Side-chain changes in an antibody against a Bacteroidota helix-turn-helix protein

The target was a helix-turn-helix protein from Bacteroidota, possibly one domain of a longer chain.

Target sequence: MTEENTFLYSIGRNIAKLRRKKGLSQLDVCAEIKMEKPNLSSIENGRQNVTSLTLLKIAKAIGVEVKEFFEI

Starting antibody Fv: VH: EVQLVQSGAEVKKPGSSVKVSCKASGYTFSSYLISWVRQAPGQGLEWMGEIVPRSGSFYYAQKFQGRVTITADESTSTAYMELSSLRSEDTAVYYCARRVPMQGGLLDYWGQGTLVTVSS VL: NFMLTQPHSVSESPGKTVTISCTRSSGSIGNKPVQWYQQRPGSAPTTVIYRNSNRPSGVPDRFSGSIDSSSNSASLTISGLKTEDEADYYCQSFDTITDSLVFGGGTKLTVL

The site centred on the target helix from Q26 to E32 and its flanking loops, reaching R20 on one side and K37 on the other. Antibody residues are marked HC (heavy chain) or LC (light chain) and numbered sequentially along each chain. All structures and outcomes here were predicted computationally, and none was verified by experiment. Each design was compared with the baseline, the best design up to that point.

1. The first design combined HC L33Y and LC T96I+D99H. HC L33 had rested against target L27, LC T96 against target R20 and G23, and LC D99 against target S25. The predicted effect was strongly negative. No reliable complex could be modelled, so contacts could not show which change was responsible.

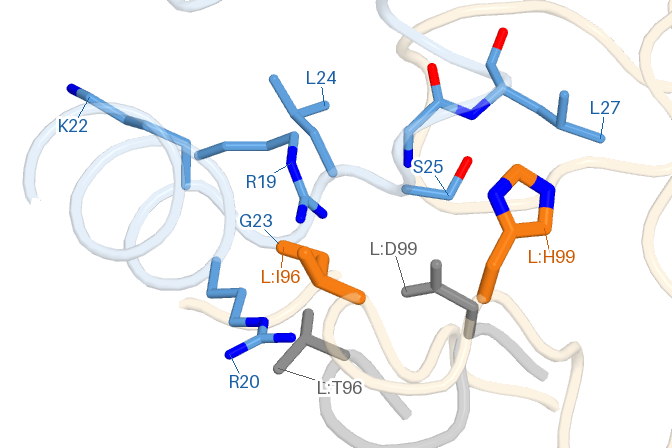
LC T96I+D99H overlaid on the baseline pose near target R20, G23 and S25, with old side chains gray, new ones orange and target residues blue. Throughout, dashed lines are the polar contacts of just the one model drawn; only those that persist from model to model count as bonds in the text.

2. LC F94L replaced a CDR-L3 phenylalanine that lay against target S25. It was predicted to be highly advantageous and entered the baseline. The leucine touched both target L24 and S25, and LC T96 also reached target L24. A smaller, nonplanar hydrophobic side chain probably fitted this loop better than the ring.

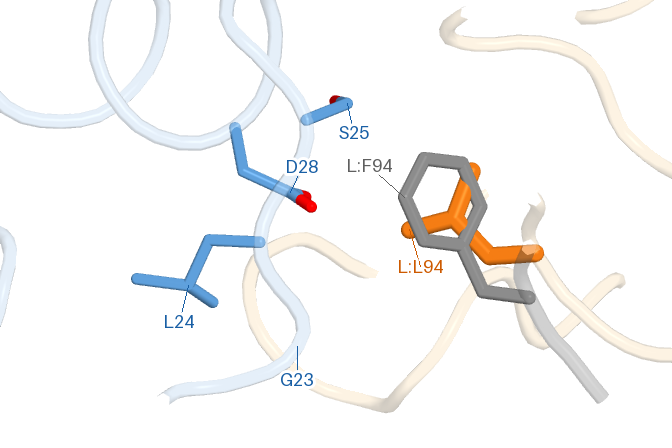
LC F94L beside target G23, L24, S25 and D28.

3. HC M102G was paired with the reversion LC L94F. The methionine had covered target L24, D28 and A61, and the leucine target L24 and S25. The pair was predicted to be severely damaging. Glycine kept only the backbone hydrogen bond to target D28, and both LC contacts with target L24 disappeared. The reversion alone would have been costly, leaving the glycine's share unclear.

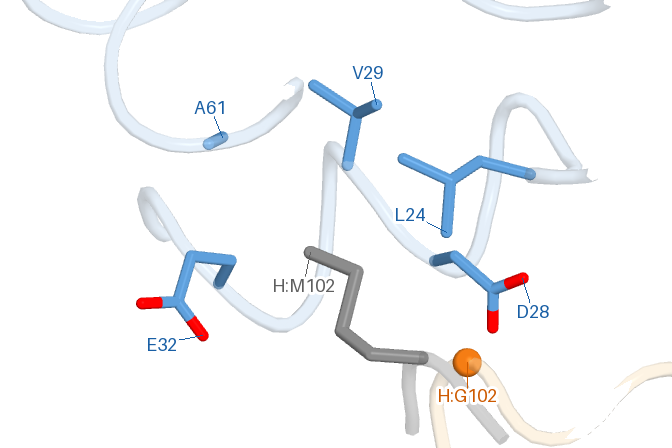
HC M102G with target L24, D28, E32 and A61.

4. HC V52L came with LC K32N. The valine, in CDR-H2, had touched target L27 and A31, while the lysine had no stable partner. The predicted effect was positive, and both changes were carried forward. The leucine met target C30 and A31, whereas the asparagine only grazed target G23, suggesting that longer hydrophobic reach helped, though neither change was isolated. HC Y59 lost target L27 and LC L94 lost target L24, so neither contact seemed essential.

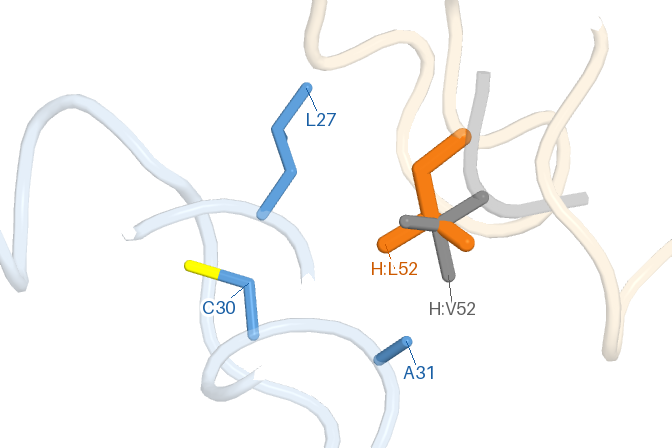
HC V52L next to target L27, C30 and A31.

5. HC L52A+M102G was combined with LC L94F. HC L52 had contacted target C30 and A31, HC M102 target L24, D28 and E32, and LC L94 target S25. A large negative effect was predicted. Alanine retained only target A31, glycine only its backbone bond, and phenylalanine still met target S25, while neighbouring hydrogen bonds rearranged. Removing two hydrophobic side chains plausibly loosened the fit around the helix, on top of the reversion's cost.

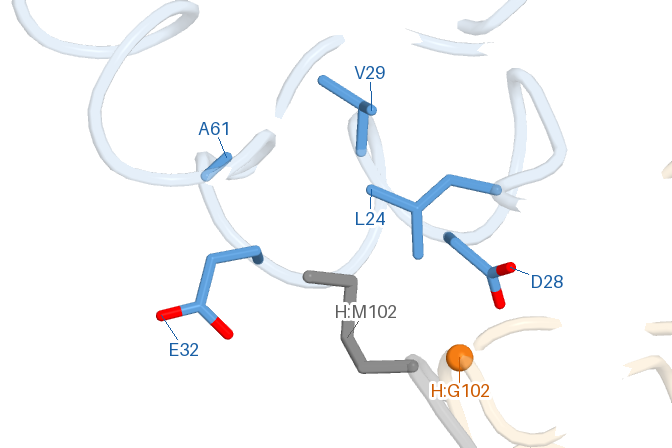
HC M102G amid target L24, D28, V29 and E32.

6. The next design carried HC S57V+V100N and LC D99S. HC S57 had hydrogen-bonded to the target K37 backbone, and HC V100 had brushed target D28. In this baseline, LC D99 formed a salt bridge with target R19, touched S25 and bonded to the Q26 backbone. The changes were predicted to be very damaging, and no dependable binding geometry emerged. Losing polar anchors on both sides of the site was one possible cause.

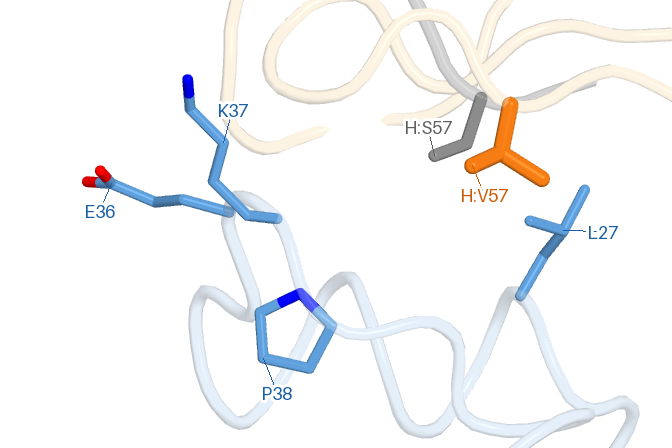
HC S57V near target E36, K37 and P38.

7. HC L52A alone shortened the leucine lying on target C30 and A31. Its predicted effect was negative. Alanine no longer reached target C30, and HC R54 and HC P101 lost their contacts with target A31. New contacts with target Q26, K34 and M35 apparently did not compensate. Together with design 4, this suggested that the position needed a side chain long enough to reach across to the helix.

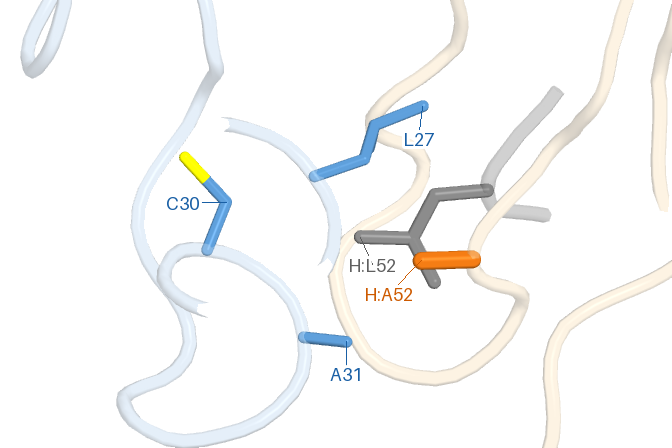
HC L52A facing target L27, C30 and A31.

8. LC L94N put a polar residue of similar size in place of the leucine on target S25. This was predicted to be damaging. Asparagine traded that packing for a hydrogen bond to the target G23 backbone, and LC I97 lost target R20. Since leucine outranked both asparagine and phenylalanine, moderate size and nonpolar character probably both mattered.

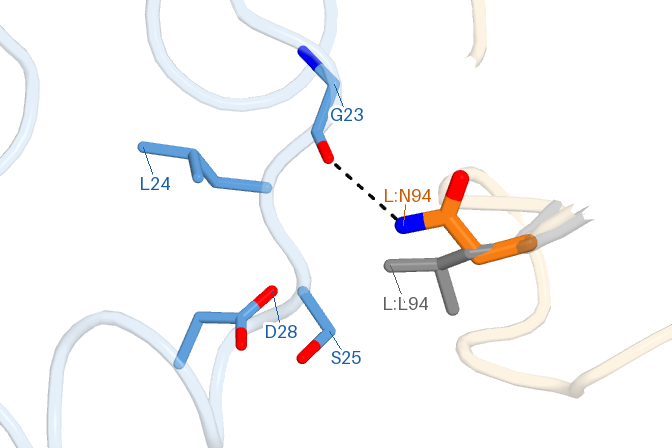
LC L94N alongside target G23, L24 and S25.

9. HC R99N replaced the CDR-H3 arginine that hydrogen-bonded to target S25 and formed a salt bridge with target D28. A negative effect was predicted. Asparagine made no lasting contact with the target, and HC Y59 lost target K37. The new side chain was probably too short to reach the arginine's partners.

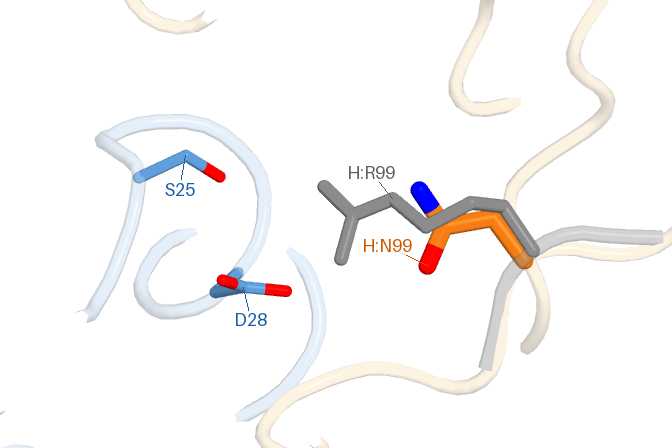
HC R99N with target S25 and D28.

10. HC M102H was joined by LC N32F. The methionine had lain across target L24, D28 and E32, while the asparagine skimmed target G23. The combination was predicted to be damaging. Histidine kept the methionine's contacts and added a hydrogen bond to target E32, and phenylalanine only grazed target R20. The contacts did not explain the decline.

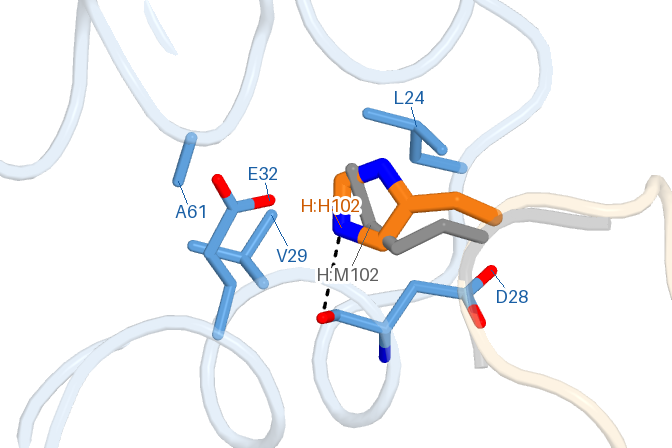
HC M102H among target L24, D28, E32 and A61.

11. HC R54L accompanied LC N31D+I97D. The arginine had bonded to the target A31 backbone and leaned on K34, LC N31 had brushed target G23, and LC I97 had touched target R20. The set was predicted to be tolerated, with no clear gain, and the baseline stayed. Leucine kept target K34 without the hydrogen bond, while LC D97 formed a salt bridge with target R20. Gain and loss may have cancelled, or both may have mattered little.

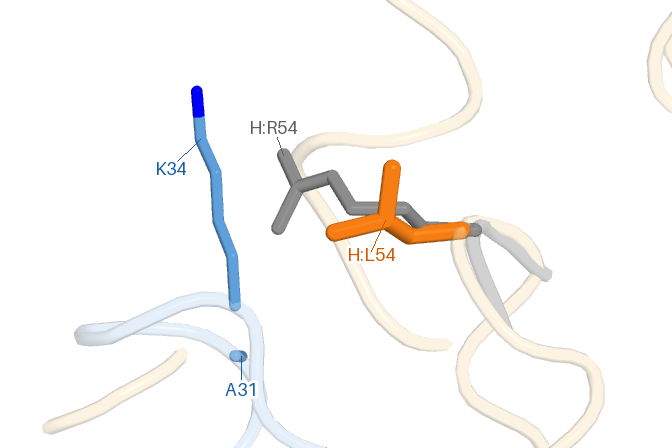
HC R54L beside target A31 and K34.

12. HC E50L and LC D99R replaced two acidic residues. The glutamate had touched target L27, and the aspartate target R19, S25 and Q26. The predicted effect was sharply negative, and the antibody could not be placed reliably. An arginine facing target R19 would turn attraction into repulsion, a plausible cause that could not be separated from the HC change.

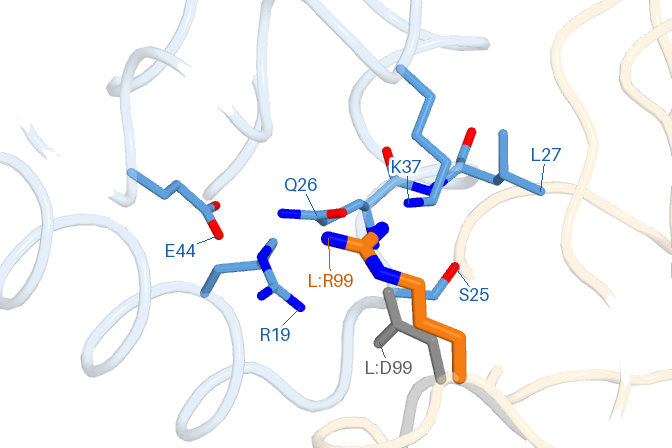
LC D99R overlaid on the baseline pose near target R19, S25 and Q26.

13. HC E50R+R54T was tried with LC I97L. HC E50 had contacted target L27, HC R54 target A31 and K34, and LC I97 target R20. This design was predicted to be highly damaging and gave no trustworthy complex to inspect. Like design 12, it removed HC E50, hinting that the glutamate mattered.

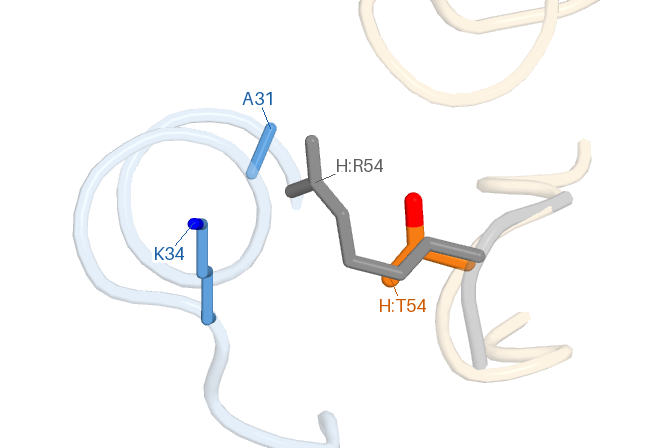
HC R54T overlaid on the baseline pose by target A31 and K34.

14. LC T96I was tested by itself. The threonine had nestled against target R20, G23 and L24, with its backbone hydrogen-bonded to R20. The predicted effect was negative. Isoleucine preserved the packing but lost the bond, perhaps because its extra bulk shifted the loop's backbone.

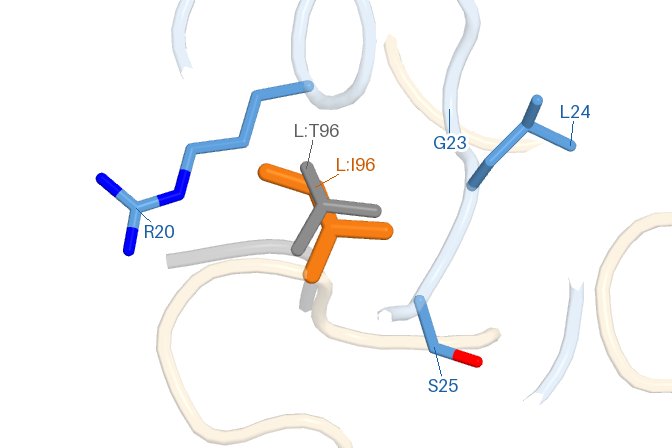
LC T96I against target R20, G23 and L24.

15. HC R99P exchanged the arginine engaging target S25 and D28 for proline. It was predicted to be severely damaging. Proline found no stable partner, and HC P101 lost target A31, although HC M102 gained target V29. The drop exceeded that with asparagine, possibly because proline also constrained the CDR-H3 backbone.

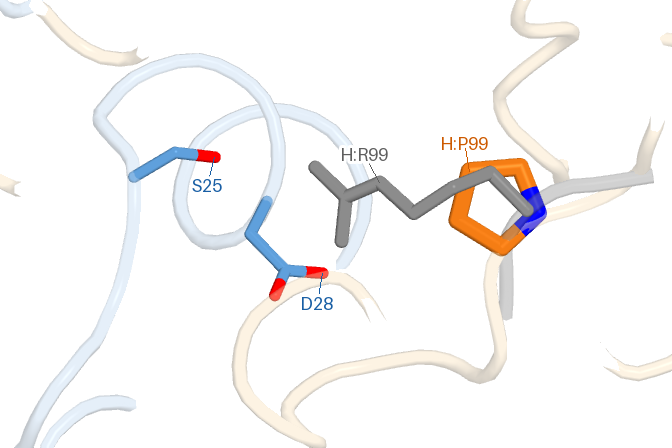
HC R99P near target S25 and D28.

16. LC T96K+I97F changed two neighbours that both touched target R20, with the threonine also covering G23 and L24. A strongly negative effect was predicted. Lysine lost target L24 but added a hydrogen bond to the R20 backbone, and phenylalanine still met R20. These modest shifts did not account for so large a drop, though added bulk or positive charge beside target R20 and K21 may have contributed.

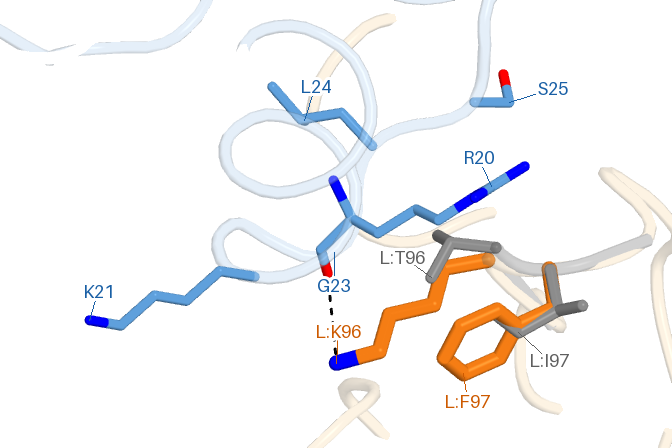
LC T96K+I97F with target R20, K21, G23 and L24.

17. HC R54T+S55N was combined with LC S100D. HC R54 had engaged target A31 and K34, HC S55 had just reached target E36, and LC S100 had no regular contact. The design was predicted to be advantageous and became the baseline. Asparagine bonded to the target M35 backbone and lay against E36, and HC S57 gained packing on target K37. Threonine only grazed target K34, aspartate found no partner, and LC I97 lost target R20. A closer fit to this loop, or less positive charge near target K34, may have helped, but no change was isolated.

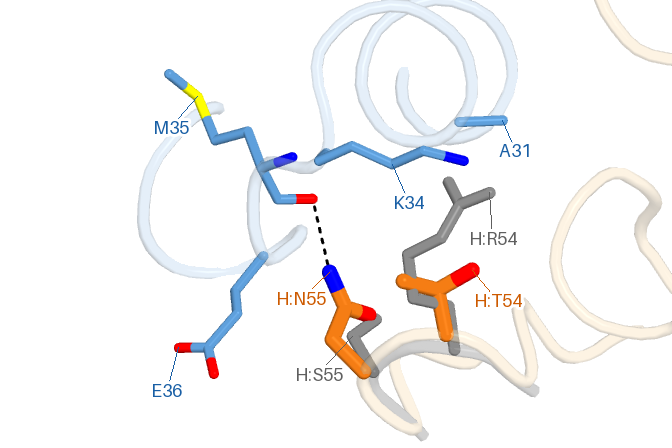
HC R54T+S55N along target A31, K34, M35 and E36.

18. HC R99Y substituted tyrosine for the arginine bonded to target S25 and D28. The change was predicted to be tolerated, ranking about level, and was not carried forward. Tyrosine both hydrogen-bonded to target D28 and rested against it. Given the asparagine and proline results, reaching that aspartate seemed more important than carrying a positive charge.

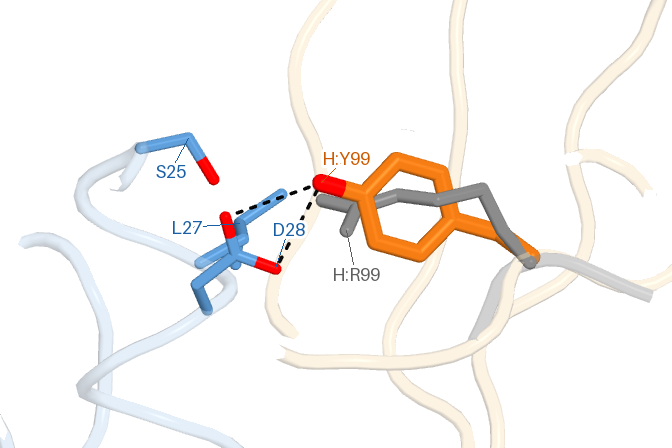
HC R99Y beside target S25, L27 and D28.

Design 17 was the best overall, with a confidently modelled interface and a strongly positive predicted effect relative to the start. It carried HC V52L+R54T+S55N and LC K32N+F94L+S100D.

Final sequence: VH: EVQLVQSGAEVKKPGSSVKVSCKASGYTFSSYLISWVRQAPGQGLEWMGEILPTNGSFYYAQKFQGRVTITADESTSTAYMELSSLRSEDTAVYYCARRVPMQGGLLDYWGQGTLVTVSS VL: NFMLTQPHSVSESPGKTVTISCTRSSGSIGNNPVQWYQQRPGSAPTTVIYRNSNRPSGVPDRFSGSIDSSSNSASLTISGLKTEDEADYYCQSLDTITDDLVFGGGTKLTVL

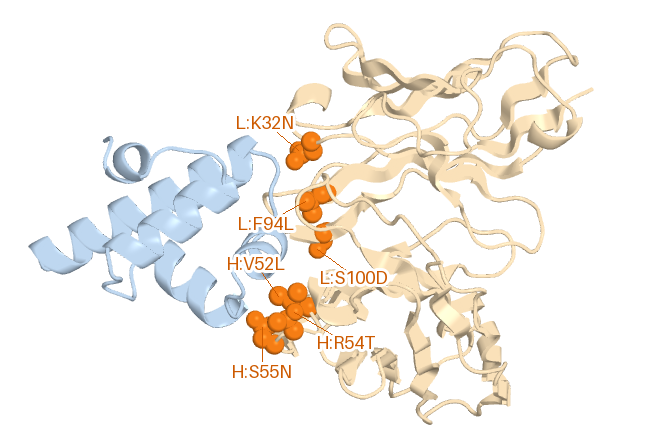
The whole final complex, with the target pale blue, the antibody pale orange and side chains that differ from the start as orange spheres.

On the target's central helix, the predictions favored leucine at HC 52 against target C30 and A31, and a long hydrogen-bond donor, arginine or tyrosine, at HC 99 for target D28. Methionine at HC 102 and the HC L33 and E50 pair on target L27 appeared worth keeping, although none was changed alone. Around the preceding loop, they favored leucine at LC 94, threonine at LC 96 and, on evidence from combined changes, aspartate at LC 99 opposite target R19. On the other side, the best design used small polar residues at HC 55 and 57 to bond with the target M35 and K37 backbone. The predictions argued against alanine at HC 52, asparagine or proline at HC 99, an aromatic or polar residue at LC 94, and larger side chains at LC 96.